# Recognizing a helical surface on a DUF2239 family protein

A tryptophan offers the broadest ring at the binding site of this target, a bacterial DUF2239 family protein. It shares a helical surface with phenylalanine, methionine, leucine and alanine, interspersed with histidines and charged side chains.

Target sequence: LAMVELLLAGGADVGGASVALRKLVEEARRSQSGRARQAQERAYHFMNAMAGDLPGFEEATRALFAGDREGFAERIAGWPTDVREHAAWLASDGES

Starting minibinder, 63 residues: SAMVIEEVFRAVQTASSDEDLKRRFRRMYRKFGNTEEELADYIRDYFRPDDQARVLEIAREAA

Structure prediction before any mutation:
């Protein structure tokens, strides 16, 4: 899959990849992006429910959707421990 | 919804026993009008797989 992605990325301007191959790569990308987006959305909804009135919530949300793991950890560091740890776990897609 | 997410999280984190958790889930069914399957979806989405089997069974028994 990684090698196929490399080939298609190199050929994006040429547009010459077969329809079947391109479709397979795009489906794989959508599946990966969909899982990552679902993790971010789950983390957001949890944070909104549990930390929406806490300092740093808006900034943590921006870092979450930007994929900025260090910024996210920094912004949630002062939250209650159970909420912080669970939000971080959700943001990491449950398993890294 | 945000209210269900908060209630499930707090119930799982703070219940003193499986029986206490079952009673909390029964209250949630009455309070929010949610179905067992809706609660199961939240549990699957928001909790570690290792914890899910026990919590899902309790939610089913409470329905």
């Amino acid at each position: 899959l990684a090698m196929v992605e490399l080939l298609l990325a190199g050929g994006a301007d040429v547009g010459g990849a077969s329809v079947a191959l391109r479709k397979l790569v795009e489906e794989a990308r959508r599946s990966q992006s969909g899982r990552a987006r679902q993790a971010q959305e789950r983390a957001y909804h949890f944070m909104n429910a549990m930390a929406g009135d806490l300092p740093g919530f808006e900034e943590a949300t921006r870092a979450l959707f930007a994929g900025d793991r260090e910024g996210f950890a920094e912004r949630i560091a002062g939250w209650p421990t159970d909420v912080r740890e669970h939000a971080a776990w959700l943001a990491s897609d449950g398993e890294s | 919804s945000a209210m269900v997410i908060e209630e499930v999280f707090r119930a799982v984190q703070t219940a003193s026993s499986d029986e206490d958790l079952k009673r909390r889930f029964r209250r949630m069914y009455r309070k929010f009008g949610n179905t067992e399957e809706e609660l199961a979806d939240y549990i699957r989405d928001y909790f570690r797989p290792d914890d899910q089997a026990r919590v899902l069974e309790i939610a089913r028994e409470a329905a």

All structures and binding effects described here are computed predictions, not laboratory measurements.

From the binder's first helix, Ala2, Ile5, Glu6, Phe9 and Arg10 cover a patch around target Phe46, Ala49 and Met50. Binder Asp45 and Tyr46, in the third helix, meet target Arg42, while Arg48 in the following loop lies against target Trp89. Each mutant is made from, and compared with, the working design, meaning the best sequence so far.

## R10G/Q13H

R10G/Q13H is predicted to bind worse than the start. Binder Arg10 had packed on target Met50 and formed a salt bridge with Asp82, which binder Gln13 only grazed. The mutant cannot be placed reliably. Glycine removes the charge and may loosen the first helix, though histidine could share the blame.

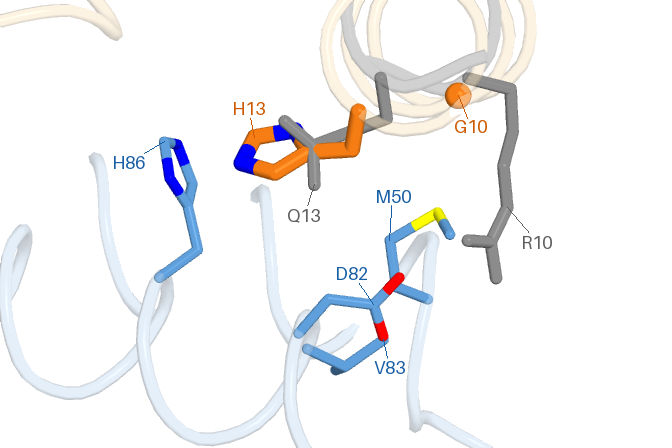
R10G/Q13H near target Met50, Asp82, Val83 and His86, with old side chains gray, new ones orange and target residues blue. Here and below, any dashes link polar atoms that lie close in one sampled model; some don't hold up in repeat predictions, and the text doesn't count them.

## A2S/R48L

Predicted affinity is lower with A2S/R48L. Binder Ala2 had rested on target Ala49, and binder Arg48 on target Trp89; the new arrangement is uncertain. Serine adds polarity to a small nonpolar contact, and leucine lacks the flat, cationic group with which arginine can stack on a ring. Either could be costly.

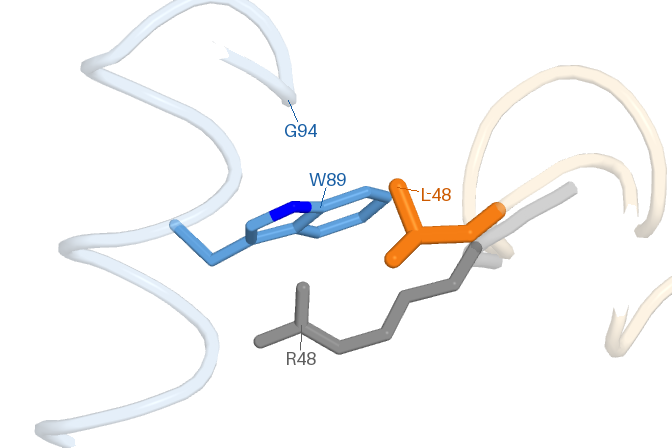
R48L overlaid on the earlier pose, with target Trp89 and Gly94.

## E6F/R48W

E6F/R48W is expected to reduce affinity sharply. Large rings replace the flexible binder side chains that lay on target Met50 and Trp89, respectively. They may be too bulky or rigid, but no dependable model of the complex emerges to show this.

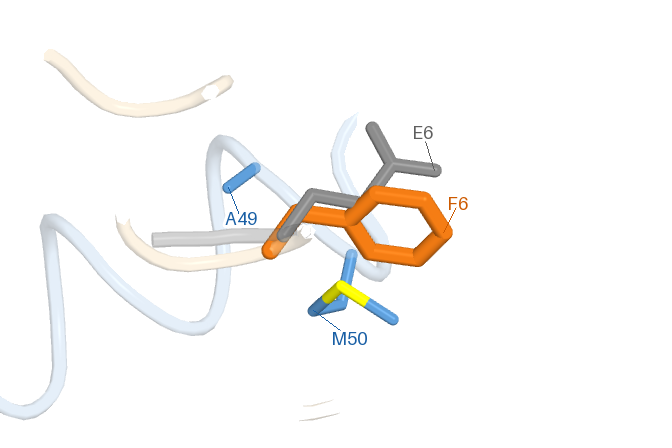
E6F overlaid on the earlier pose, with target Ala49 and Met50.

## Y46W

With Y46W, predicted binding is weaker. Binder Tyr46 had packed against target Arg42 and Leu90 and made a backbone hydrogen bond with His86. The mutant's contacts are unresolved, but the larger indole plausibly fits this space less well.

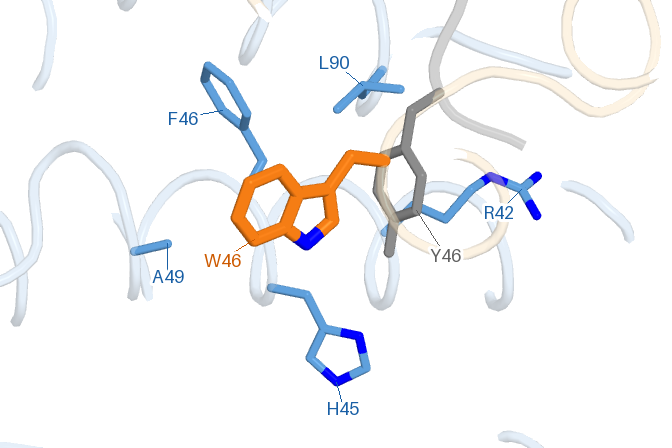
Y46W among target Arg42, His45, Phe46, Ala49 and Leu90.

## E6K/N34L

E6K/N34L is predicted to bind better and becomes the working design. Binder Lys6 lies on target Met50 as glutamate did, and binder Tyr46 gains a contact with target Phe46. Loop position 34 has no lasting target contact before or after. Lysine's longer hydrocarbon stem may suit methionine, but neither substitution is tested alone.

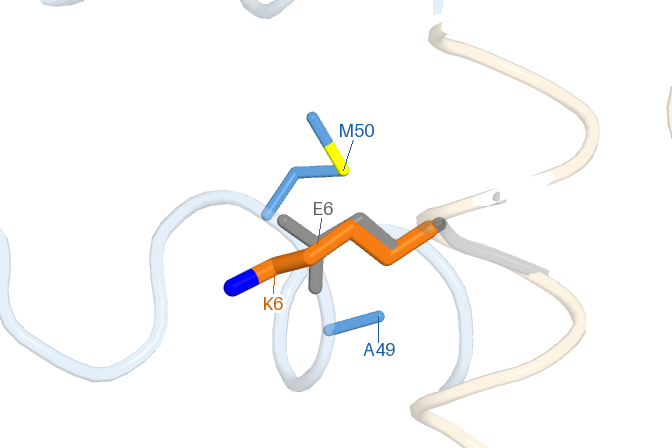
E6K beside target Ala49 and Met50.

## R10E/R48E

Predicted affinity is far lower for R10E/R48E. In the working design, these binder arginines lie on target Met50 and Trp89; the mutant has no convincing placement. The two glutamates may be repelled by a surface that carries target Asp82 and Glu85.

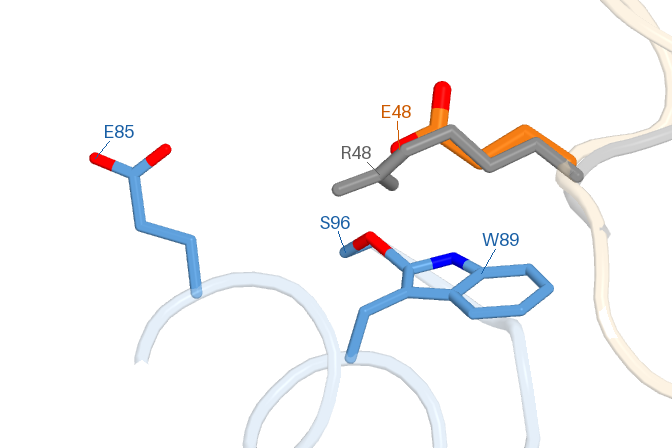
R48E with target Glu85, Trp89 and Ser96.

## F9R

F9R makes predicted binding much weaker. Binder Phe9 had reached from the first helix to target Phe46, Met50, Asp82 and His86, bridging both stretches of the site. Arginine's position is uncertain, but losing the ring and putting a charge among nonpolar groups probably both hurt.

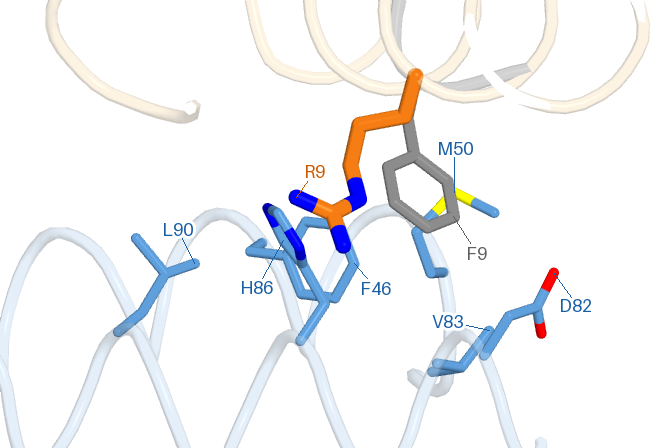
F9R overlaid on the earlier pose, with target Phe46, Met50, Asp82, Val83, His86 and Leu90.

## D45N/R48L

The D45N/R48L mutant scores far below the working design in predicted binding. Binder Asp45 had packed on target Arg42 and shared a backbone hydrogen bond with it. Asparagine removes a complementary charge there, while leucine removes the cation beside target Trp89. The new contacts are unclear, and the two effects cannot be separated.

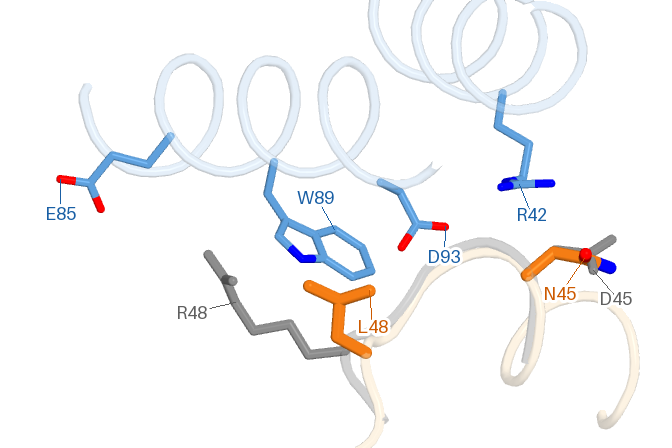
D45N/R48L overlaid on the earlier pose, with target Arg42, Glu85, Trp89 and Asp93.

## E7D/V8L

E7D/V8L is expected to enhance affinity greatly, and both substitutions are carried forward. Neither first-helix position touches the target consistently, before or after, so contacts do not explain the gain. Leucine favors helices more than valine does and might steady the binder, although aspartate may also contribute.

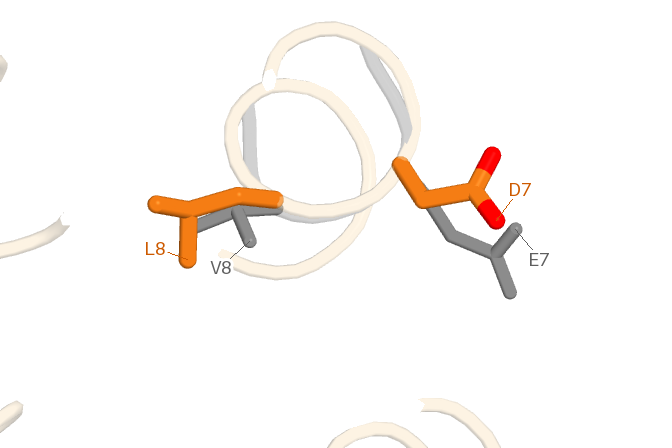
E7D/V8L, with no target residue close enough to be drawn.

## R48L

On its own, R48L is predicted to bind far worse. Binder Arg48 had lain against target Trp89, and without it the complex cannot be modelled with confidence. This isolates the arginine's importance and suggests that the indole prefers a cation–π partner to a simple hydrocarbon.

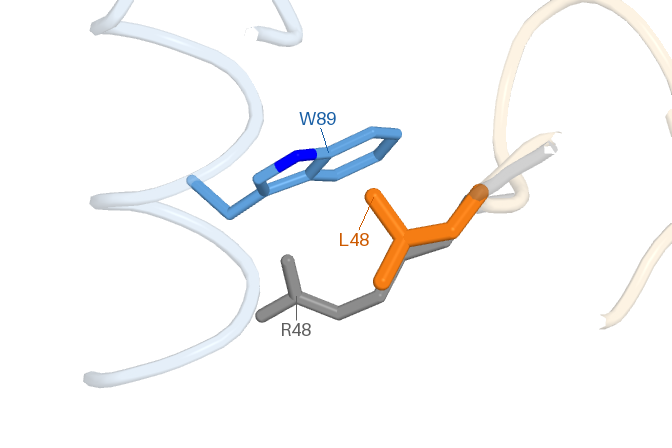
R48L overlaid on the earlier pose, beside target Trp89.

## R48K/P49I

Predicted binding is much weaker with R48K/P49I. Binder Arg48 had packed on target Trp89, which binder Pro49 just brushed from the fourth helix; the mutant finds no clear orientation. Lysine keeps the charge but lacks arginine's flat end, and losing proline may reshape the start of the helix. Either change could be responsible.

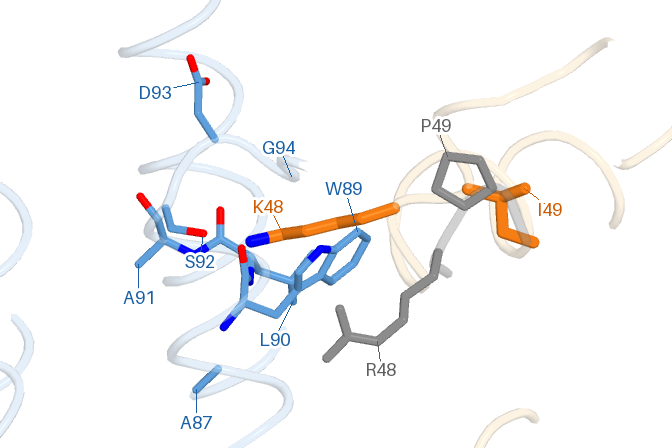
R48K/P49I overlaid on the earlier pose, with target Trp89 and neighbors including Ala87, Leu90 and Asp93.

## I5S/K6Q

I5S/K6Q has a far lower predicted affinity. Binder Ile5 had nestled against target His45, Phe46 and Ala49, with binder Lys6 on target Met50. No trustworthy pose remains. Serine seems too small and polar to replace isoleucine, though glutamine may add to the loss.

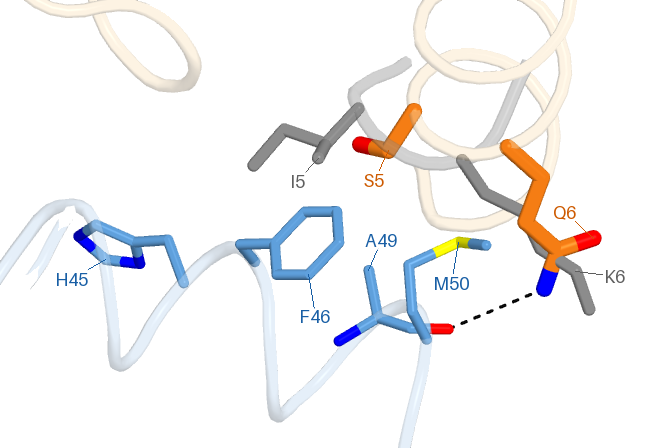
I5S/K6Q facing target His45, Phe46, Ala49 and Met50.

## K6V/F47Y

A large reduction in affinity is expected from K6V/F47Y. Binder Lys6 had contacted target Met50, and Phe47, in the binder loop, target His86. Where their replacements lie is uncertain. Valine is short and less suited to a helix, while tyrosine's added hydroxyl may be hard to accommodate.

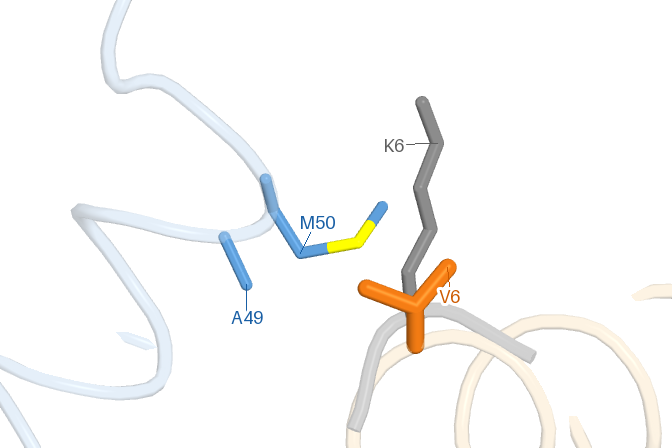
K6V beside target Ala49 and Met50.

## Y46F/R48L

Y46F/R48L is predicted to bind much worse. Binder Tyr46 had packed on target Arg42, Phe46 and Leu90, and binder Arg48 on target Trp89; the mutant's interface is poorly defined. Because R48L alone causes a large predicted loss in this same working design, the result says little about the tyrosine hydroxyl.

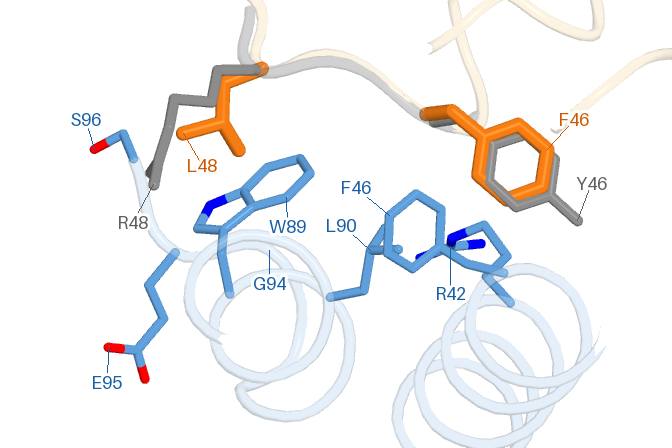
Y46F/R48L overlaid on the earlier pose, with target residues including Arg42, Phe46, Trp89 and Leu90.

## F47V

Predicted affinity is higher with F47V, which joins the working design. Binder Phe47 had leaned on target His86, whereas valine merely skims target Trp89. Binder Pro49 now packs on that tryptophan, and binder Asp45 loses its backbone hydrogen bond with target Arg42. The smaller side chain may let the loop settle more favorably around the indole.

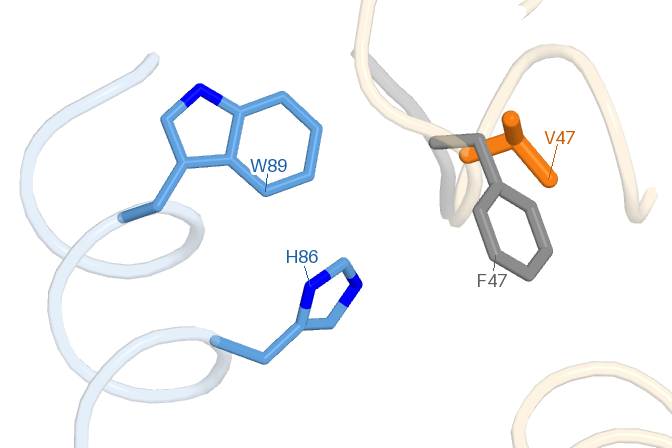
F47V with target His86 and Trp89.

## Q13M/Y46F

In predicted binding, Q13M/Y46F scores below the new working design. Binder Met13 grazes target Asp82 as glutamine did, and binder Phe46 keeps tyrosine's packing partners and its backbone hydrogen bond with target His86. However, the working design's salt bridge from binder Arg10 to target Asp82 disappears. That loss may explain the decline, but cannot be assigned to either substitution.

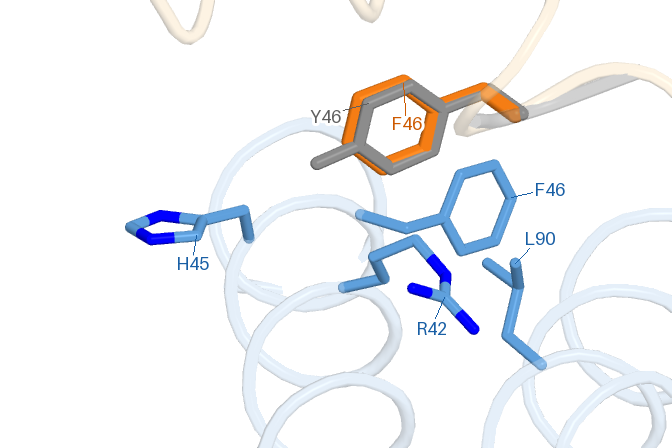
Y46F among target Arg42, His45, Phe46 and Leu90.

## I5H

I5H is expected to reduce affinity. The binder's new histidine still meets target His45 and Ala49 but loses isoleucine's contact with target Phe46, and binder Arg10 slips off target Met50. A flat, polar ring probably fills this spot less well than a branched hydrocarbon.

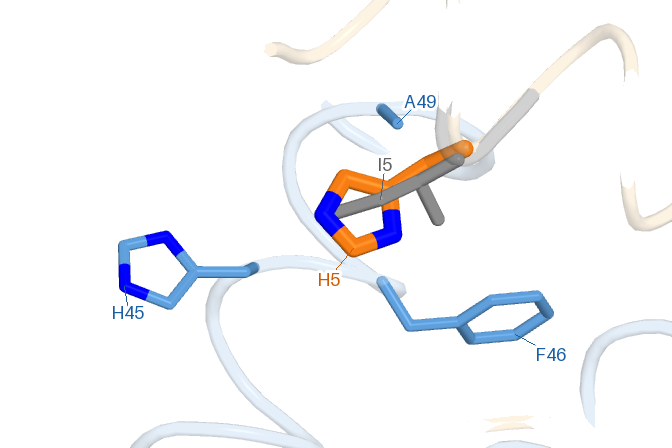
I5H against target His45, Phe46 and Ala49.

## E6K/E7D/V8L/N34L/F47V

The best design overall combines these five substitutions and is predicted to bind far better than the start, with a confidently modelled interface.

Final sequence: SAMVIKDLFRAVQTASSDEDLKRRFRRMYRKFGLTEEELADYIRDYVRPDDQARVLEIAREAA

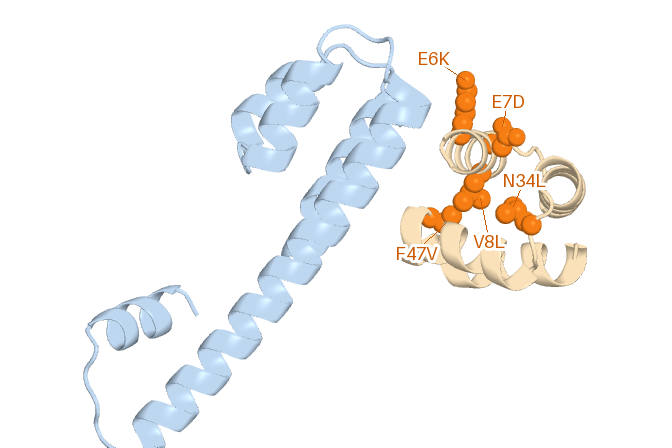
The whole final complex, with the target pale blue, the binder pale orange and side chains that differ from the start as orange spheres.

## What the target asks of a binder

The predictions favor a nonpolar face on the binder's first helix: branched Ile5 against target His45, Phe46 and Ala49, and aromatic Phe9 spanning target Phe46, Met50, Asp82, Val83 and His86. Around them, the best design places small Ala2 on target Ala49, long-stemmed Lys6 on target Met50, and Arg10 in a salt bridge with target Asp82.

Across the interface, they favor binder Tyr46 against target Arg42, Phe46 and Leu90, with acidic Asp45 of the binder alongside. Target Trp89 is best served by binder Arg48 and Pro49, with valine preferred to phenylalanine at binder position 47. Positions away from the interface also count, as the E7D/V8L pair shows.

The clearest things to avoid in the binder are arginine at position 9 and leucine at 48, followed by histidine at 5 and tryptophan at 46. Paired substitutions also argue, less directly, against serine at 5 and acidic side chains at 10 and 48. Every mutant that gives up binder Arg48 is predicted to bind worse.